Side-chain edits in a minibinder against the DcrB-related protein of Serratia fonticola

The site on this Serratia fonticola DcrB-related protein posed a problem of mixed chemistry. Its strands, helix and loops placed aliphatic and aromatic side chains among amides and hydroxyls, so a binder had to cover nonpolar surface while accommodating groups that form hydrogen bonds.

Target sequence: MYVINEGTLEMPENWQDETMNALIAQDNSGLNIVITRLTLPFATDREAFYQQTISQFRDNLKKYQENDYRVISLADEPAHLLDYRWQSPEGRIDQVAVMQIRGNQLITFTLSSSKGMSAGQKERMLAYILTFKPHAQDPITENQR

Starting minibinder, 84 residues: SSEEERRIRENLLATQLALYLAGTPTKEGVKKYLEWLREEDVNRIYVLGDNGFVNVPIDLKKVDIDELAEVIIKIVEEARRRRQ

Here is the predicted structure of the unmutated complex.
């Protein structure tokens, strides 16, 4: 069962959801959260994939500076958190990425601000990300209507 | 690099334009991101629309970056106007 904002449909076999979601603050803070999905190759070593992904941040973001790296709990499973800043084409930017492999996809929640982020802002926004609850634990069926 | 590393890198870099578009983008800023992605040999962009981002495979070496930036900023502005 594939769920979108407007409802549900059956997902064709061997199709992958590559939806990206954006959550934009309405309060002029400049904060946003973007959610991305990246499909893993078949039979991929999950830990190796996490480390390969983390290395891309460190290797490819200009003047990358890592403030913190932690393994945290997200929906009762391990997730990898990177807190960092780098030199974007439009200036220095602060970001927090929370990454979790679920099934055959790496799901990444990226918190970003062009105006910098205080420790309090990061803590508050991470708390929202931590409310993530996978659909597989609480499905809604058409028979309940 | 391997095909897997290329996919991860492209997703990471293309996501940065998406994050910029979700903030307070300008045409000039979009142009800078597109020039950066072209230099990095990234062959996709994510453009913010009404219902989230649209994945656009694109060869940035074969497009007019200024015209593309204009189109992207108009799409973002229209999407935000509709959400008012």
């Amino acid at each position: 069962m594939y769920v979108i904002n407007e409802g549900t449909l059956e997902m064709p076999e061997n199709w992958q959801d590559e939806t990206m979601n954006a959550l934009i603050a309405q309060d002029n803070s400049g904060l946003n959260i973007v959610i991305t999905r990246l499909t893993l190759p078949f039979a991929t070593d999950r830990e190796a994939f996490y480390q390969q992904t983390i290395s891309q941040f460190r290797d490819n973001l200009k003047k990358y500076q890592e403030n913190d790296y932690r393994v945290i709990s997200l929906a009762d499973e391990p997730a990898h958190l990177l807190d960092y800043r780098w030199q974007s084409p439009e200036g220095r930017i602060d970001q927090v990425a929370v990454m979790q492999i679920r099934g055959n996809q790496l799901i990444t929640f990226t918190l970003s601000s062009s105006k910098g982020m205080s420790a309090g802002q990061k803590e508050r926004m991470l708390a929202y990300i931590l409310t993530f609850k996978p659909h597989a634990q609480d499905p809604i069926t058409e028979n309940q209507r | 690099s391997s095909e897997e590393e290329r996919r991860i890198r492209e997703n990471l870099l293309a996501t940065q334009l998406a994050l910029y578009l979700a903030g307070t983008p300008t045409k000039e800023g979009v142009k800078k991101y597109l020039e950066w992605l072209r230099e990095e040999d990234v062959n996709r962009i994510y453009v913010l629309g009404d219902n989230g981002f649209v994945n656009v495979p694109i060869d940035l070496k074969k497009v007019d970056i200024d015209e593309l930036a204009e189109v992207i900023i108009k799409i973002v502005e229209e999407a935000r106007r509709r959400r008012q």

The starting design met the target mainly through its first helix, with further contacts from its second helix and two strands. All structures and changes in binding described here came from computation, not measurement. Each round began from the working design, the best so far, and its edits were discarded unless noted as kept.

1. I8M/N11F altered the binder's first helix, where I8 lay against target L38, F49, Q52, T53 and Q56, and N11 touched target L38. The pair was computed to be favorable and was kept. M8 retained those partners except L38, while F11 covered target T36 and L38. The ring probably buried this strand surface better than an amide, though neither edit was tested alone.

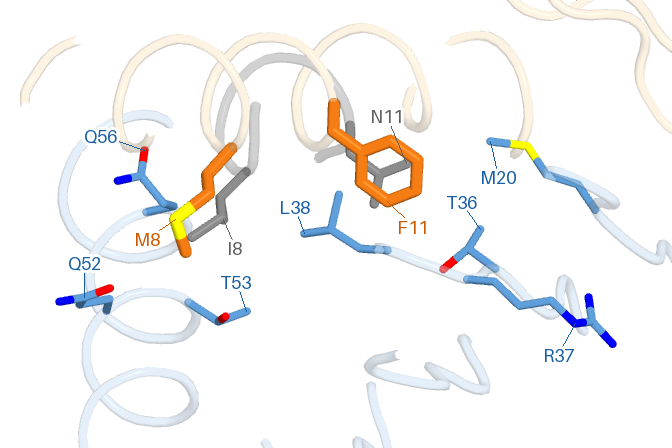
I8M/N11F near target T36, L38, Q52, T53 and Q56, with old side chains gray, new ones orange and target residues blue. Dashes in these pictures mark polar contacts in a single prediction; a bond that most other predictions lack is treated as absent in the text.

2. L19N/R80K replaced a first-helix leucine touching target V34 and T110, and a third-helix arginine grazing target I24. The result was expected to be a stronger binder and became the working design. N19 lightly contacted target N32, V34, Q95, T110 and S112, and K80 settled against I24. An amide may have suited those largely polar surroundings, but the lysine could also have contributed.

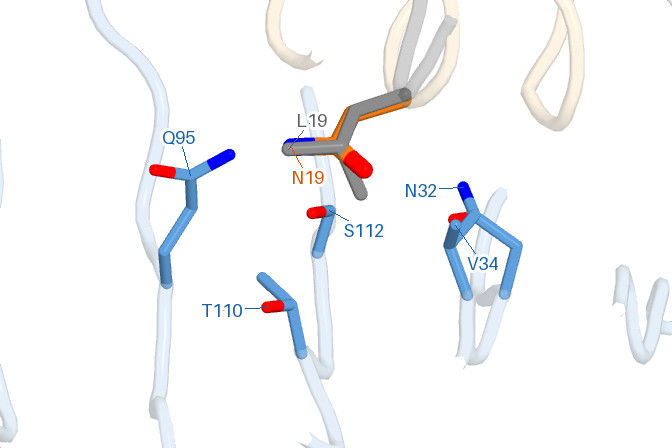
L19N among target N32, V34, Q95, T110 and S112.

3. A22L/T24Q changed binder A22, which rested on target I24 and N32, and loop residue T24, which skimmed target G30 and S114. This was predicted to diminish binding sharply. L22 also reached target A22, Q24 had no lasting partner, and binder F53 lost its backbone hydrogen bond to target M20. The larger leucine may have displaced the neighboring binder strand.

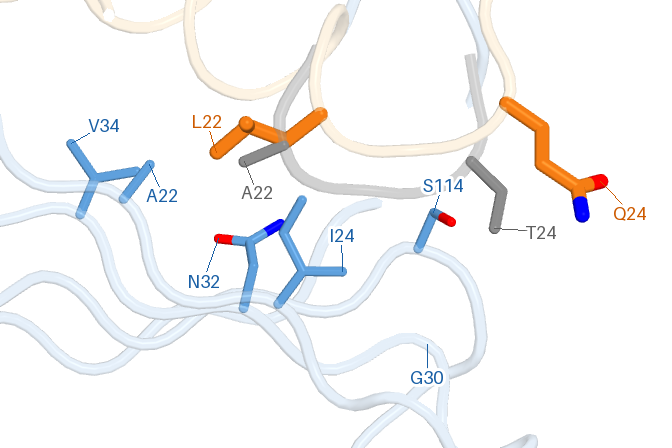
A22L/T24Q with target A22, I24, G30, N32 and S114.

4. A18L enlarged a first-helix residue in faint contact with target M20 and V34. The edit was computed to be unfavorable. L18 pressed against both, but binder F53 lost contact with V34, suggesting that the leucine competed for space already in use.

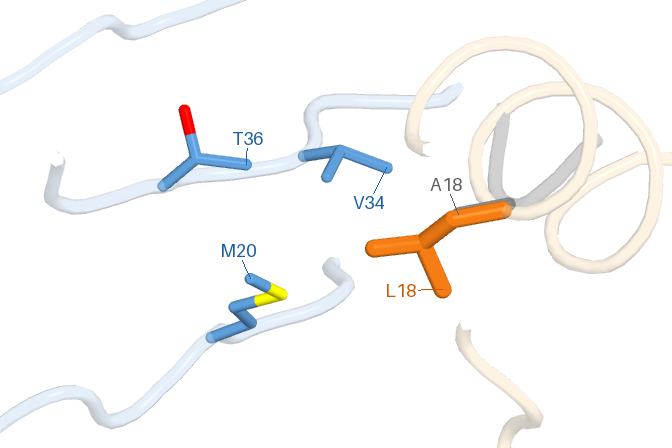
A18L beside target M20, V34 and T36.

5. Q16N/Y46W shortened binder Q16, which touched target L61 and W86 and hydrogen-bonded to Q95, and enlarged strand residue Y46, which lay on target M20. A much weaker binder was expected. N16 preserved the hydrogen bond but no longer reached L61, while W46 stayed on M20. Lost reach was a plausible cause, although the tryptophan's share was unknown.

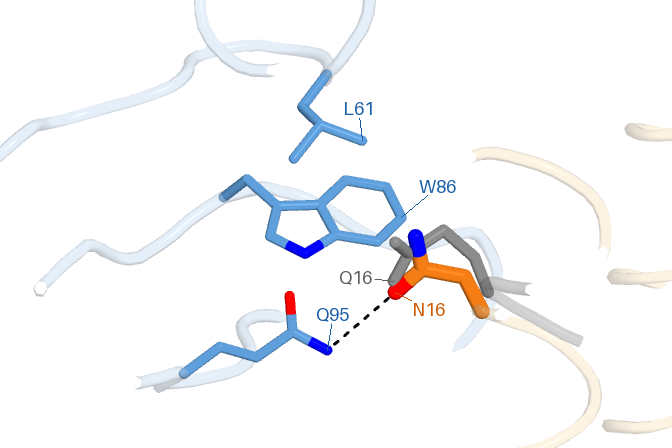
Q16N with target L61, W86 and Q95.

6. E4A/R83I edited both ends of the binder, where E4 touched target P41 and R83 brushed target A22. Together they were predicted to be harmful. A4 hardly reached P41, I83 made no stable contact, and binder R7 lost its hydrogen bond to the backbone of target T39. The glutamate may have helped position the start of the helix.

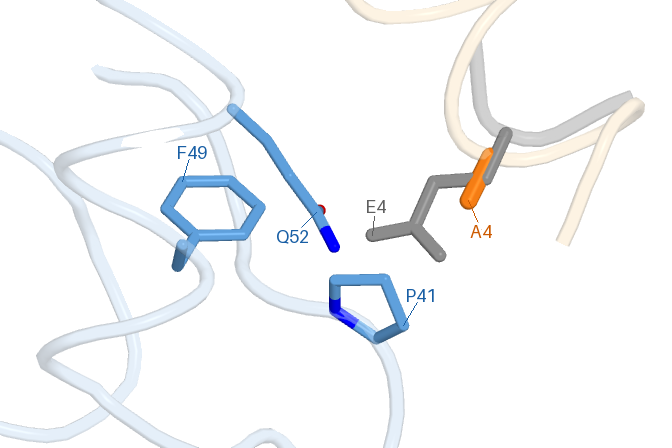
E4A near target P41, F49 and Q52.

7. F53R put a charge in the binder's second strand, where F53 covered target M20, A22 and V34 and shared a backbone hydrogen bond with M20. It was predicted to diminish binding. R53 touched only M20, and the bond disappeared. A flexible, charged side chain was probably a poor match for this nonpolar patch.

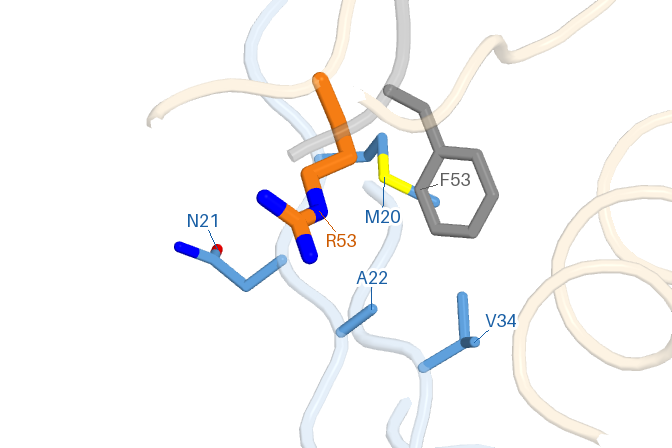
F53R against target M20, N21, A22 and V34.

8. E4P replaced the first-helix glutamate that rested on target P41. The change was computed to be unfavorable. Proline still met P41, but binder R7 lost its bond to target T39 and binder L12 left target L61. Its constrained backbone may have altered how the helix sat.

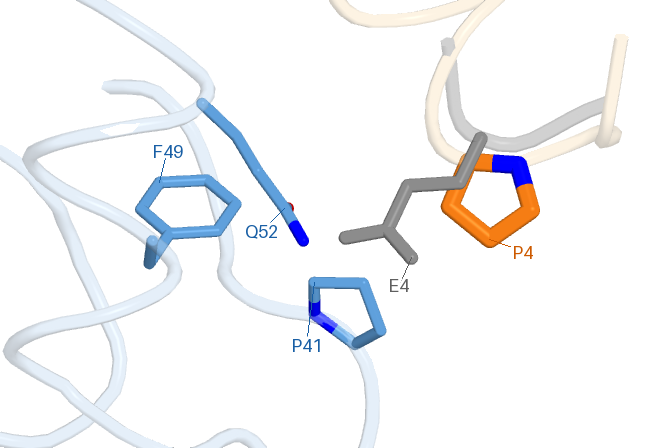
E4P beside target P41, F49 and Q52.

9. F53W enlarged the binder ring lying over target M20, A22 and V34. This variant was expected to be a weaker binder. W53 gained target N21 but gave up V34 and the backbone bond to M20. Aromatic character was apparently not enough, and the ring's shape seemed to matter too.

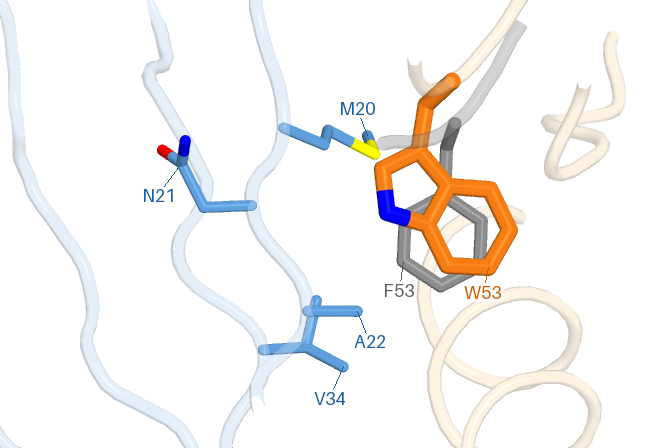
F53W over target M20, N21, A22 and V34.

10. E5K/Q16N reversed a binder charge at the fringe of target Q56 and shortened the glutamine contacting target L61, W86 and Q95. The combination was predicted to be very harmful. K5 remained peripheral, and N16 again held Q95 while losing L61. The resemblance to round 5 pointed toward the shorter amide, though both rounds included another edit.

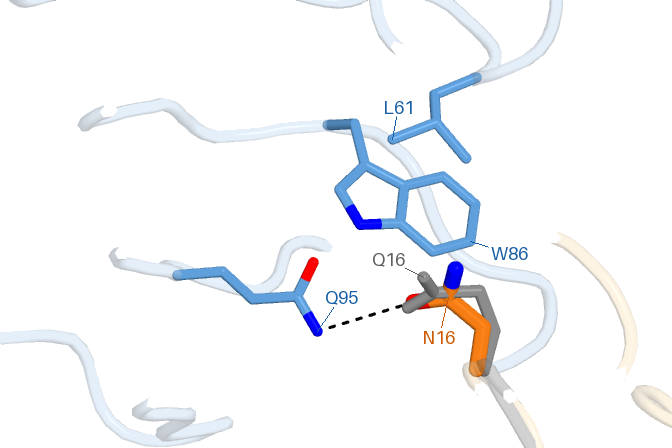
Q16N beside target L61, W86 and Q95.

11. A22Y/N51Y placed tyrosines at binder A22, next to target I24 and N32, and at loop residue N51, which grazed target N5 and E6. The pair was computed to be strongly unfavorable. Y22 traded N32 for target A22 and V34, and Y51 found no steady partner. As in round 3, binder F53 lost its backbone bond, consistent with crowding from position 22.

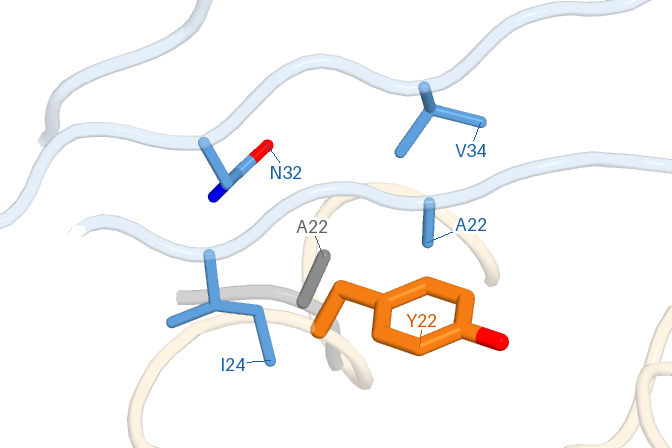
Binder A22Y among target A22, I24, N32 and V34.

12. Y33W changed a second-helix tyrosine that hydrogen-bonded to target S88 and touched P89. It was predicted to boost binding and was kept. W33 gave up that bond but spread across target W86, S88, P89 and E90, while binder N19 gained hydrogen bonds to target N32. Broader coverage by the indole probably outweighed the lost hydroxyl.

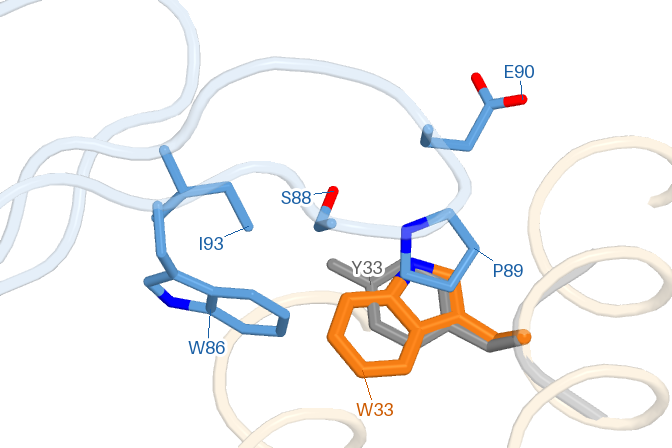
Y33W with target W86, S88, P89, E90 and I93.

13. E5L removed the charge from a binder residue that only brushed target Q56. The edit was predicted to be harmless but offered no clear gain, so E5 stayed. L5 was just as marginal, probably too exposed for a hydrophobic side chain to bury much surface.

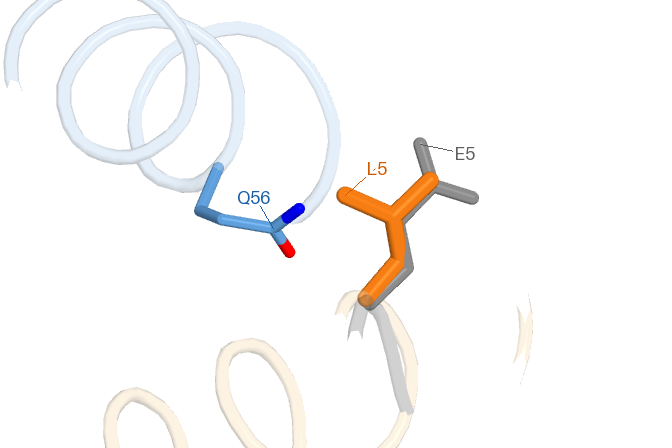
E5L near target Q56.

14. Y46Q/F53Y altered both binder strands, where Y46 touched target M20 and F53 spanned target M20, N21, A22 and V34. The edits were predicted to diminish binding greatly. Q46 still met M20, but Y53 lost N21, V34 and the backbone bond to M20. The added hydroxyl may have unseated the ring, and removing the aromatic at 46 may have added to the cost.

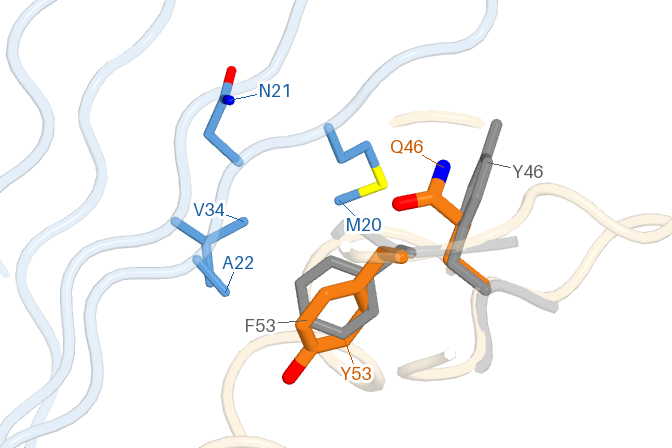
Y46Q/F53Y around target M20, N21, A22 and V34.

15. E4V/W33L replaced the binder glutamate on target P41 and the tryptophan spanning target W86, S88, P89 and E90. The product was expected to be a far weaker binder. V4 retained P41, L33 reached only P89, and binder R7 lost its hold on target L38 and T39. Reduced coverage at either site could have been responsible.

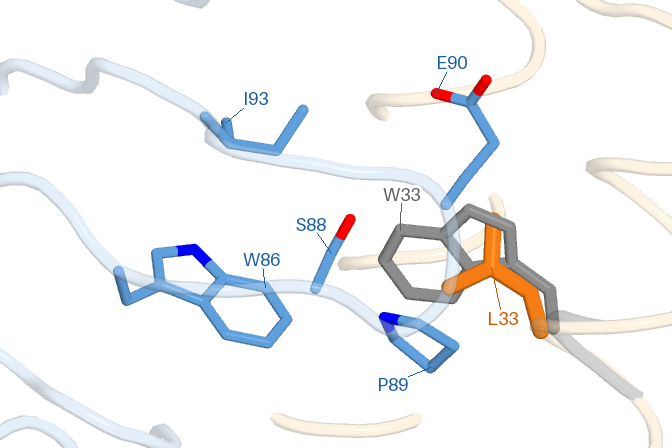
W33L with target W86, S88, P89 and E90.

16. N19H/I58V changed binder N19, which hydrogen-bonded to target N32 and the T110 backbone while touching V34 and S112, and loop residue I58, which had no regular target partner. This was computed to be unfavorable. H19 kept the N32 bonds but touched T110 without bonding, and V58 remained out of contact. The ring perhaps matched this polar geometry less well than the amide.

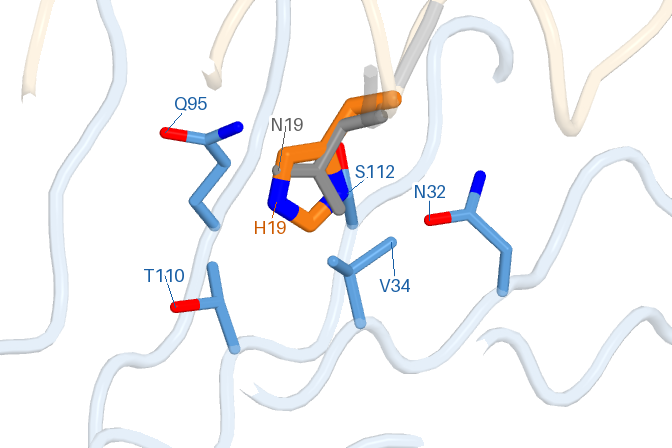
N19H among target N32, V34, T110 and S112.

17. F11L/Q16F replaced the binder ring on target T36 and L38, and the glutamine that touched target W86 and bonded to Q95. The pair was predicted to be severely harmful. L11 lost T36, while F16 contacted target F57, L61, W86, Q95 and T110 without the hydrogen bond. Wider packing apparently could not offset the lost polar partner, the smaller residue at 11, or both.

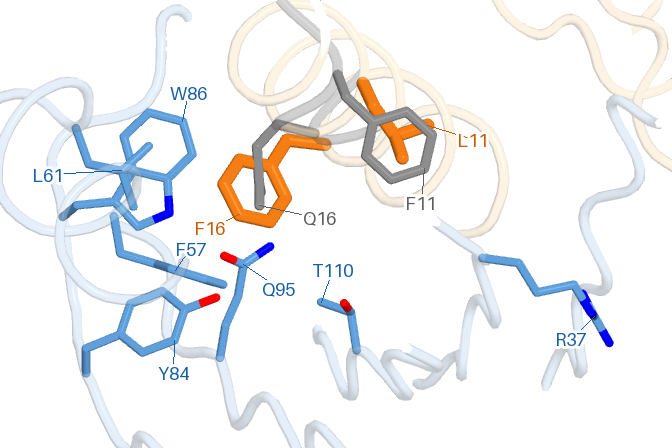
F11L/Q16F near target R37, F57, L61, W86 and Q95.

18. T15N changed a first-helix threonine nestled against target M20 and T36. On its own, it was computed to be highly unfavorable. N15 scarcely met either residue, and binder N19 lost its bond to target T110. Threonine's branched shape and methyl group probably gave a close fit that the amide could not reproduce.

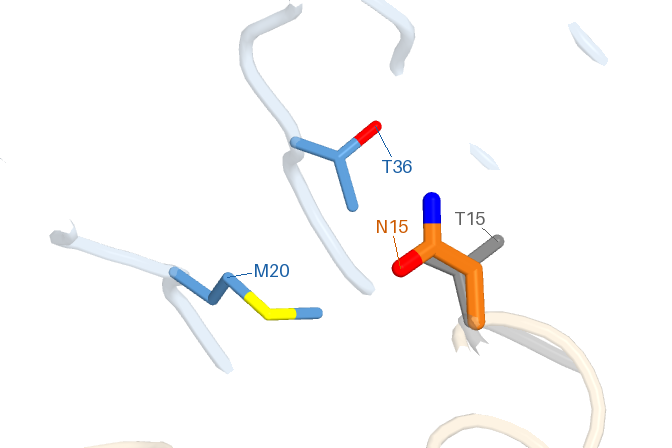
T15N beside target M20 and T36.

19. E4S/A22P edited both ends of the first helix, where E4 met target P41 and binder A22 met target I24 and N32. A much weaker binder was expected. S4 drew back from P41, and although P22 kept its partners, binder N19 lost a hydrogen bond to N32. Proline, lacking a backbone NH, may have distorted the helix, but its effect was not isolated.

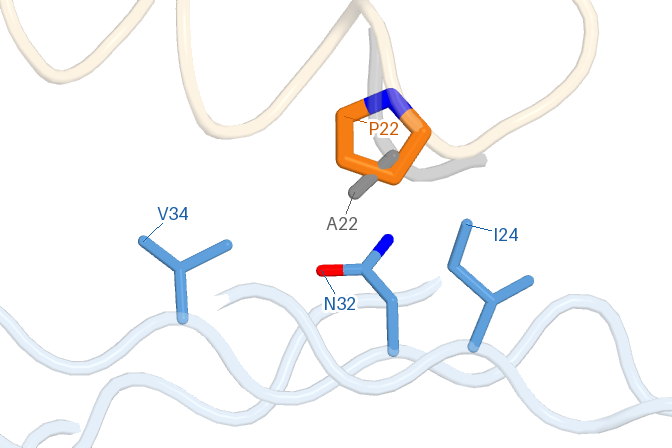
Binder A22P with target I24, N32 and V34.

The best design overall came from round 12 and carried I8M/N11F/L19N/Y33W/R80K. It was expected to be a far stronger binder than the start, and its interface was modelled with confidence.

Final sequence: SSEEERRMREFLLATQLANYLAGTPTKEGVKKWLEWLREEDVNRIYVLGDNGFVNVPIDLKKVDIDELAEVIIKIVEEAKRRRQ

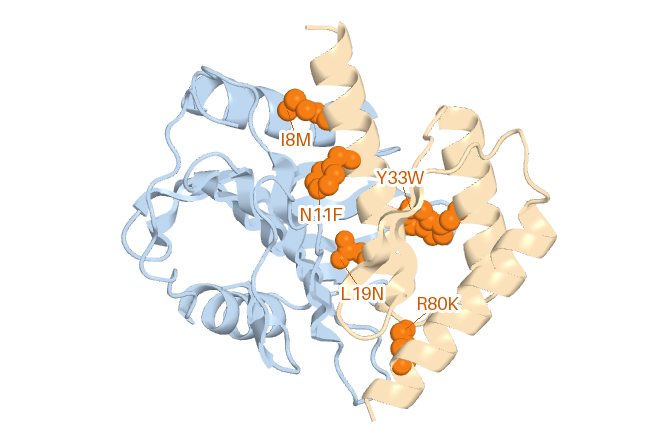
The final complex, with the target pale blue, the binder pale orange and side chains that differ from the start as orange spheres.

The predictions favored a first helix that matched the target's mixed chemistry. Nonpolar M8, F11 and L12 covered the region around target L38, F49 and F57, and compact T15 fitted against target M20 and T36. Amides suited the polar positions, with a long one at 16 for target Q95 and a short one at 19 for target N32 and T110, although that evidence came from paired edits. Single edits supported a broad tryptophan at binder 33, against target W86 and the adjoining loop, and phenylalanine at 53, where every replacement lost target V34 and the backbone bond to M20.

The predictions also favored leaving binder A18 and A22 small and retaining E4, while position 5 tolerated leucine. They argued against extra bulk near binder F53, proline at either end of the first helix, and shorter side chains where the longer ones already reached the target.